Editing a nanobody against Bathycoccaceae profilin

A tyrosine, lying along one helix with a phenylalanine and a histidine, was the most distinctive residue of this site on profilin, an actin-binding protein, from Bathycoccaceae. The site also took in a second helix and an alanine-rich stretch of strand and acidic loop. All structures and outcomes here were computed, and no affinity was measured.

Target sequence: MSGWDAMIESLSVIAVPDGDAAALSACCIADHAGNVWGQSAQFPGFNADEARALMALFADPIERASEGITIGGSRYVFLNGGDDYGVVRGKRGAQHGVVIKKTKTAFVIGIHGDNLETRQVSAHVEQFGDYLASQGM

Starting nanobody (VHH): EVQLVESGGGLVQAGGSLRLSCAASGSTSRRHSARWYRQAPGKQRELVASINPFDRTTYVDSVKGRFTISRDNAENTLYLQMNSLKPEDTAVYYCWDLRVSGGIKGYWGQGTQVTVSS

Backbone model:
């Protein structure tokens, strides 16, 4: 198991209230150019075009929000975020959400269903990003 | 199958200190998150302290600055250092240990009593 495989395993599971746990639908760690360092088995993919669009969204969410967020060819409606907090959030239909934390070198991407609230996913994904930042990434 | 054995509880005077331990045995699955909970008589069980897989910790406001959660990687043991104890800290303390790899499972300890006298 690579070091990224172990990190993906930790990212993919969230401890929730009342001594329980829930899984992300999919997750990924990639650089800002769209090169994937690690991903869960169900992750739909991430490429250079999607990474460029995502970088542009972080930089100017007001102008870019109507374009949404595209990960693995799936489009999410933009909810909020940008470079000010280093996170963007989106939704797709009633069942899916996405949270993306941007660090100096990486995107940390978590995709969830209705078993998790976006705030739970965001807290977890952002803490992972903070850990990467503490390691110089 | 993970088994959690708690220790370190007891009777202590206000202002004193205790260190709770929770030793895990019976599994090689990877540790994820771990937590301490407590339940005082007539109250709901409350989260006291948490440590996530990235070693980030959180605490309920009433214990911040007084309690410290930590883990010993080599000994597969979770700790709660409790300083400046107050009578309102009196409760049964439970550890909770989330394991991943080969399934997602949270395990509970049996609890250890902490009693703080005035």
């Amino acid at each position: 198991m690579s070091g990224w495989d172990a990190m993906i395993e930790s990212l993919s599971v969230i401890a929730v209230p009342d001594g329980d746990a829930a899984a992300l639908s999919a997750c990924c760690i990639a650089d800002h150019a769209g090169n994937v360092w690690g991903q869960s088995a169900q992750f739909p993919g991430f490429n250079a075009d999607e990474a460029r669009a995502l970088m542009a969204l972080f930089a100017d969410p007001i102008e870019r929000a109507s374009e949404g967020i595209t990960i693995g060819g799936s489009r999410y409606v933009f909810l909020n975020g940008g470079d000010d907090y280093g996170v963007v959030r989106g939704k797709r239909g009633a069942q899916h959400g996405v949270v993306i934390k941007k660090t100096k070198t990486a995107f940390v991407i978590g995709i969830h269903g209705d078993n998790l609230e976006t705030r739970q996913v965001s807290a977890h994904v952002e803490q992972f990003g903070d850990y990467l930042a503490s390691q110089g990434m | 199958e993970v088994q959690l054995v708690e220790s370190g509880g007891g009777l202590v005077q206000a202002g004193g200190s205790l260190r709770l331990s929770c030793a895990a045995s019976g599994s090689t699955s990877r540790r994820h998150s771990a937590r301490w909970y407590r339940q005082a008589p007539g109250k709901q069980r409350e989260l006291v302290a948490s440590i996530n897989p990235f070693d980030r910790t959180t605490y309920v406001d009433s214990v911040k600055g007084r309690f410290t959660i930590s883990r010993d990687n080599a000994e597969n043991t979770l700790y709660l250092q409790m300083n400046s104890l107050k009578p309102e800290d009196t409760a049964v303390y439970y550890c909770w240990d989330l394991r991943v790899s080969g399934g997602i499972k949270g395990y509970w300890g049996q609890g250890t009593q902490v009693t703080v006298s005035s």

Numbering runs sequentially along each chain, with no antibody scheme. The binder's CDR1 and CDR2 initially met the two helices, while CDR3, part of CDR1 and the framework residues Tyr37 and Trp108 covered the target's Val13 to Ala21. Each step edited the parent, meaning the best design up to that point.

1. F54Y/I104G had a strongly negative predicted effect. In the parent, CDR2's Phe54 rested against the target's Ser10, His124, Phe128 and Tyr131, and CDR3's Ile104 against its Val13. The variant could not be placed reliably. Either a hydroxyl added to the aromatic cluster or the loss of a hydrophobic side chain could have been responsible.

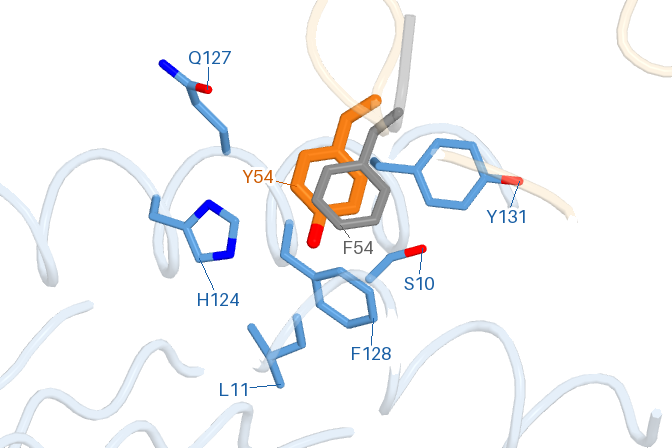
F54Y is shown with target Ser10, His124, Phe128 and Tyr131, with the old side chain gray, the new one orange and target residues blue. Dashes in these pictures mark polar contacts in a single prediction; the discussion ignores those that don't recur across predictions.

2. R30L/P53I scored about level with the parent, which was kept. In CDR1, Arg30 had formed a salt bridge with the target's Glu9, whereas leucine only grazed Ala6, Glu9 and Ser10. In CDR2, Pro53 had touched the target's Ser10, while isoleucine reached Phe128, and the binder's Phe54 lost its Ser10 contact. New hydrophobic packing may have offset the missing charge pair, but the edits were not separated.

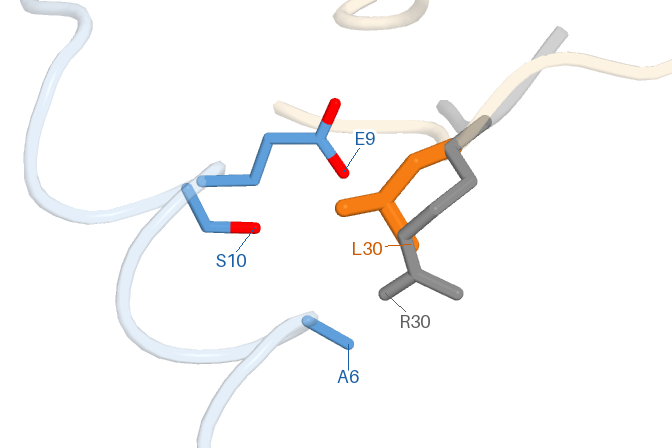
R30L is shown with target Ala6, Glu9 and Ser10.

3. W96N was predicted to be severely damaging. Trp96 in CDR3 had lain across the target's Ala15, Gly19 and Asp20 and hydrogen-bonded to the Gly19 backbone. With asparagine, no dependable complex emerged. Small target residues leave backbone exposed, and a broad indole can probably cover it in a way that a short amide cannot.

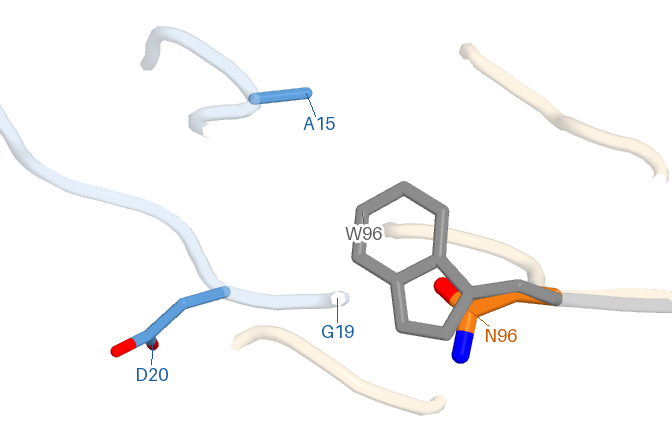
W96N, laid onto the parent's pose, is shown with target Ala15, Gly19 and Asp20.

4. S101W was far inferior by the score. Ser101 in CDR3 had only brushed the target's Glu9, yet tryptophan there left the binding mode uncertain. So faint a contact did not explain the result, though the large ring may have crowded the helix or reshaped the binder's loop.

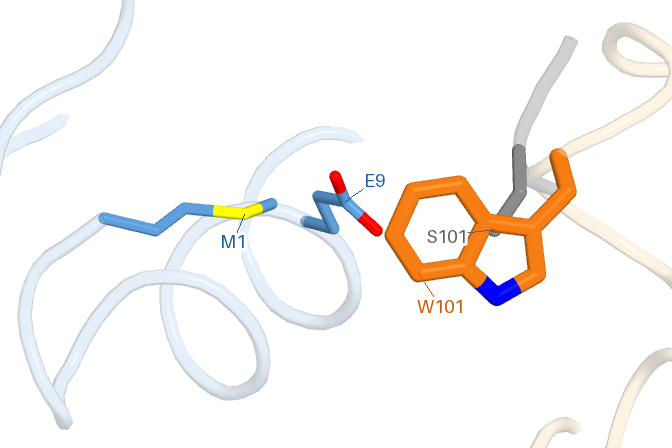
S101W is shown with target Met1 and Glu9.

5. For R35S/V100A, the predicted effect was sharply negative. Arg35 in CDR1 had leaned on the target's Ala15 and hydrogen-bonded to the backbone of Ala15 and Val16, while Val100 in CDR3 had touched Glu9 and Val13. No trustworthy pose remained. Both edits shortened side chains, presumably costing reach and packing, but their shares of the loss were unknown.

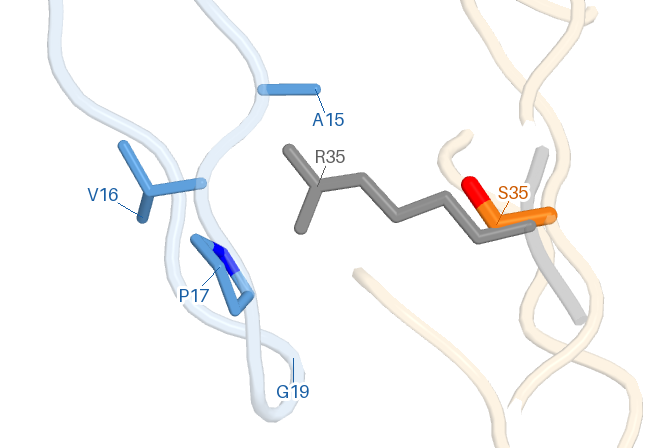
R35S is shown with target Ala15, Val16, Pro17 and Gly19.

6. G106K was predicted to be advantageous and became the parent. Gly106 in CDR3 had made no lasting contact with the target. Lysine lay against the target's Asp20 and formed a salt bridge with it. The gain probably came from giving this acidic loop residue a positive partner on a long, flexible arm.

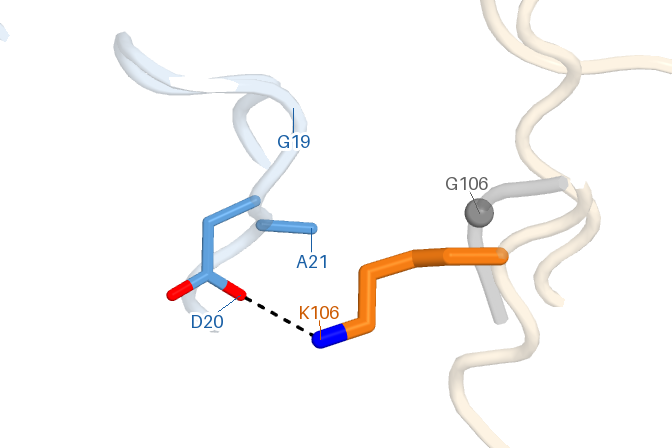
G106K is shown with target Gly19, Asp20 and Ala21.

7. By the score, V100I was inferior to the parent. Isoleucine in this CDR3 position met the same target residues as valine, Glu9 and Val13, so the contacts offered no explanation. The extra carbon may have been awkward in a space that valine already filled.

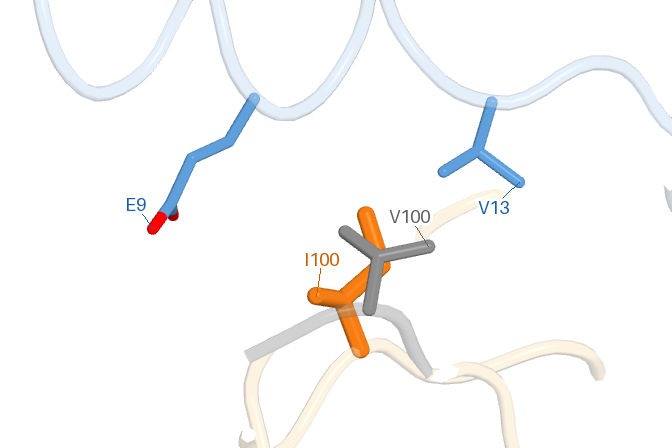
V100I is shown with target Glu9 and Val13.

8. R30K had a negative predicted effect. The salt bridge from Arg30 to the target's Glu9 disappeared, and lysine made a hydrogen bond to Ser10. Keeping the charge was evidently not enough. Arginine's longer reach and flat, branched tip may have suited the glutamate better.

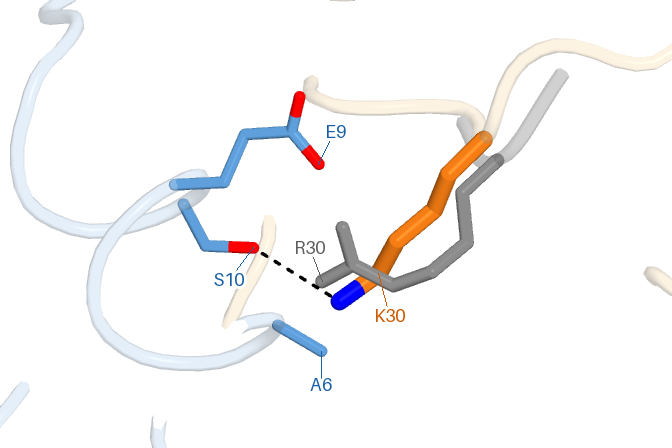
R30K is shown with target Ala6, Glu9 and Ser10.

9. I104P was predicted to be highly damaging. Ile104 had covered the target's Val13, and the proline variant yielded no convincing arrangement of the two proteins. Proline shortens the side chain, removes a backbone NH and restricts the chain, so it may have disturbed the shape of CDR3 as well as this contact.

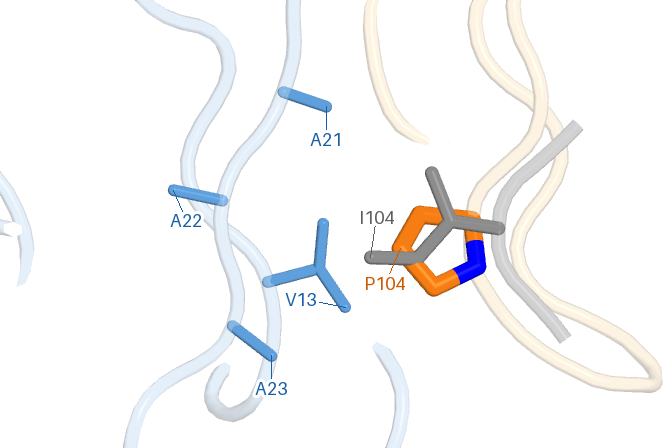
I104P, laid onto the parent's pose, is shown with target Val13, Ala21, Ala22 and Ala23.

10. A34L proved superior by the score and was carried forward. Neither alanine nor leucine at this CDR1 position touched the target consistently, so the benefit was presumably indirect. This side chain usually points into a nanobody's core, where leucine might have steadied the neighbouring contact residues His32 and Arg35.

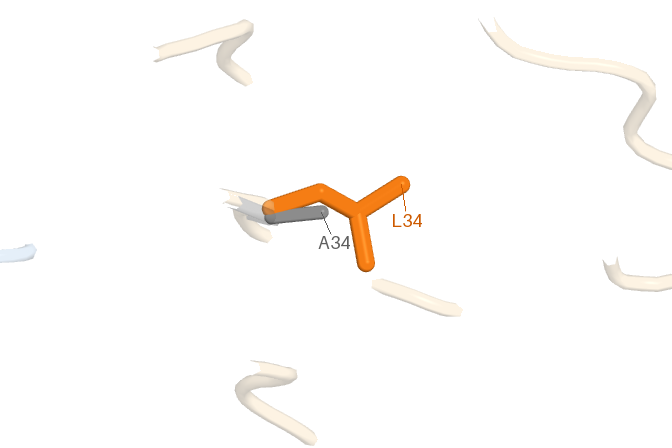
A34L is shown with no target residue close enough to draw.

11. The predicted effect of R56L was negative. In this parent, Arg56 of CDR2 lay against the target's Gln127 and formed a salt bridge with Asp130. Leucine kept only the Gln127 contact, and the binder's Phe54 came away from Ser10, His124 and Gln127. Arginine may therefore have helped to seat the whole loop on the helix.

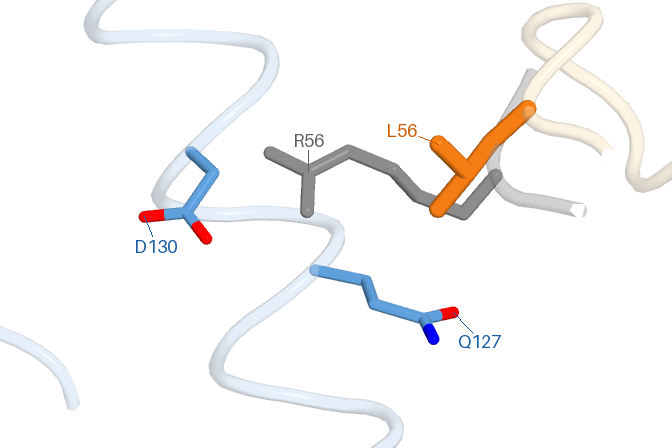
R56L is shown with target Gln127 and Asp130.

12. R56F was predicted to be very damaging. Phenylalanine also touched the target's Gln127 and could not pair with Asp130. Elsewhere, the binder's Arg30 lost Ala6, and His32 lost both its packing and its backbone hydrogen bond with Ser10. New contacts, from the binder's Arg31 backbone to Ser10 and from Phe54 to Met7, did not compensate. The rigid ring seemed to have shifted the binder's footing.

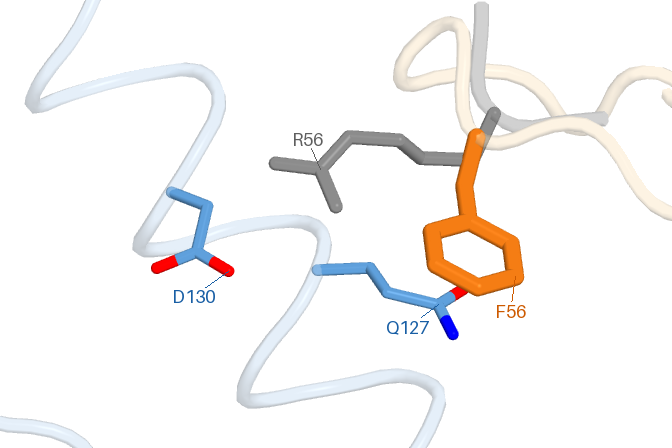
R56F is shown with target Gln127 and Asp130.

13. F54D fell far below the parent by the score. Phe54 had nestled among the target's Ser10, His124, Gln127, Phe128 and Tyr131, and with aspartate the complex could not be modelled with any certainty. A small, charged group probably could neither fill this aromatic patch nor shed its water cheaply.

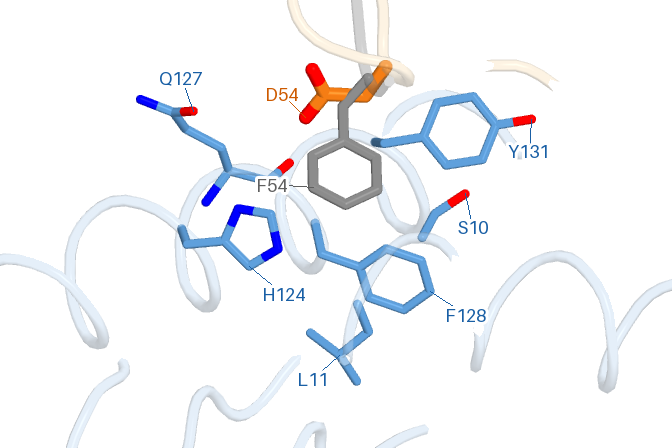
F54D, laid onto the parent's pose, is shown with target Ser10, His124, Gln127, Phe128 and Tyr131.

14. D55G/T58D had a positive predicted effect, and both edits entered the parent. Neither CDR2 position held a stable target contact before or after, so the contacts left the gain unexplained. Glycine might have eased the turn beside the binder's Phe54, or moving the negative charge might have helped, but neither edit was tested alone.

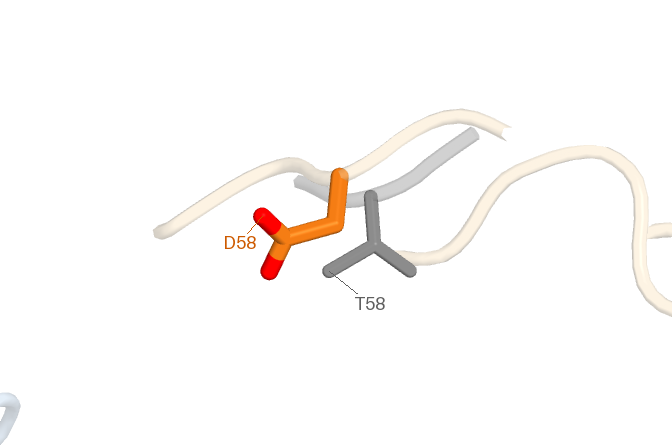
T58D is shown with no target residue close enough to draw.

15. K106Y was inferior by the score. Tyrosine touched the target's Gly19 as well as Asp20, but replaced lysine's salt bridge to Asp20 with a hydrogen bond. Together with the earlier glycine, this suggested that charge mattered more here than covering additional surface.

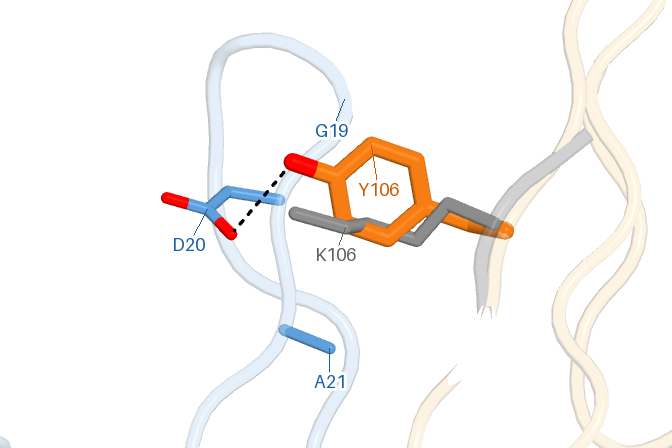
K106Y is shown with target Gly19, Asp20 and Ala21.

16. I104V was predicted to be damaging. Valine still reached the target's Val13, so no partner was lost, although its shorter side chain may have fitted less snugly. That reading agreed with the poorer results for proline and for the pair of edits that included glycine.

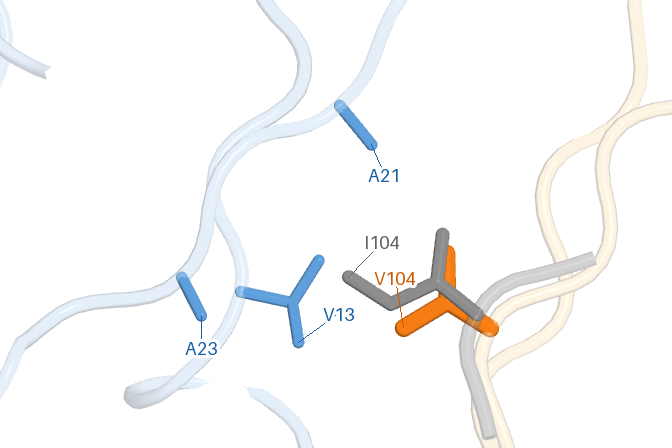
I104V is shown with target Val13, Ala21 and Ala23.

17. For R30G, the predicted effect was negative. In this parent, Arg30 formed a salt bridge with the target's Glu9, lay against Ala6, and hydrogen-bonded to Ser10 and the Ala6 backbone. Glycine kept none of these contacts, which probably explained the decline. Arginine had been replaced without a predicted cost only when P53I accompanied the change.

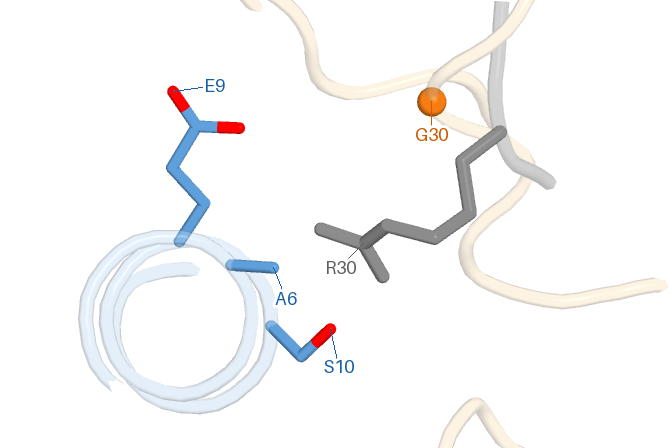
R30G is shown with target Ala6, Glu9 and Ser10.

The best design overall came from step 14 and carried A34L/D55G/T58D/G106K. It was far superior to the start by the score, and its interface was predicted with confidence.

Final nanobody: EVQLVESGGGLVQAGGSLRLSCAASGSTSRRHSLRWYRQAPGKQRELVASINPFGRTDYVDSVKGRFTISRDNAENTLYLQMNSLKPEDTAVYYCWDLRVSGGIKKYWGQGTQVTVSS

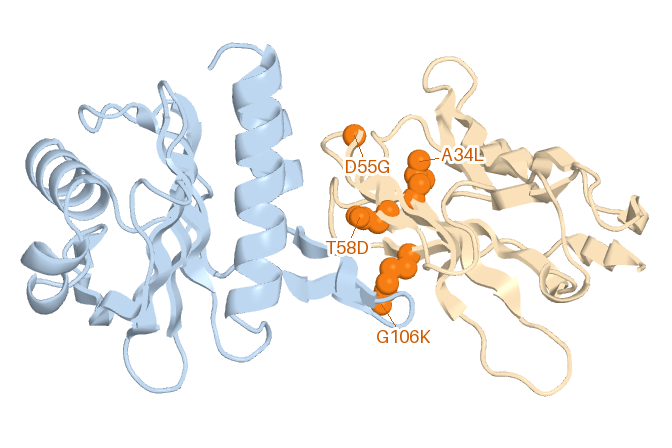
The final complex is shown with the target pale blue, the binder pale orange and the side chains that differ from the start as orange spheres.

Against this target, the predictions favored two aromatic anchors: the binder's Phe54 in the patch formed by His124, Phe128 and Tyr131, and its Trp96 across Ala15, Gly19 and Asp20. Around the target's Val13, they preferred closely sized aliphatic side chains, valine at binder position 100 and isoleucine at 104. The binder's His32, Arg35 and Tyr37 supplied hydrogen bonds to target backbone in the final model, although none was edited alone.

Near the target's acidic residues, the predictions favored long, basic side chains: Arg30 at Glu9, Lys106 at Asp20 and Arg56 beside Gln127, though its salt bridge to Asp130 was absent from the final model. Away from the interface, they favored Leu34 and the Gly55/Asp58 pair in the binder. They argued against small polar replacements for either anchor, hydrophobic residues at 56, tryptophan at 101 and proline at 104, and even the conservative swaps at 30, 100 and 104 carried a predicted cost.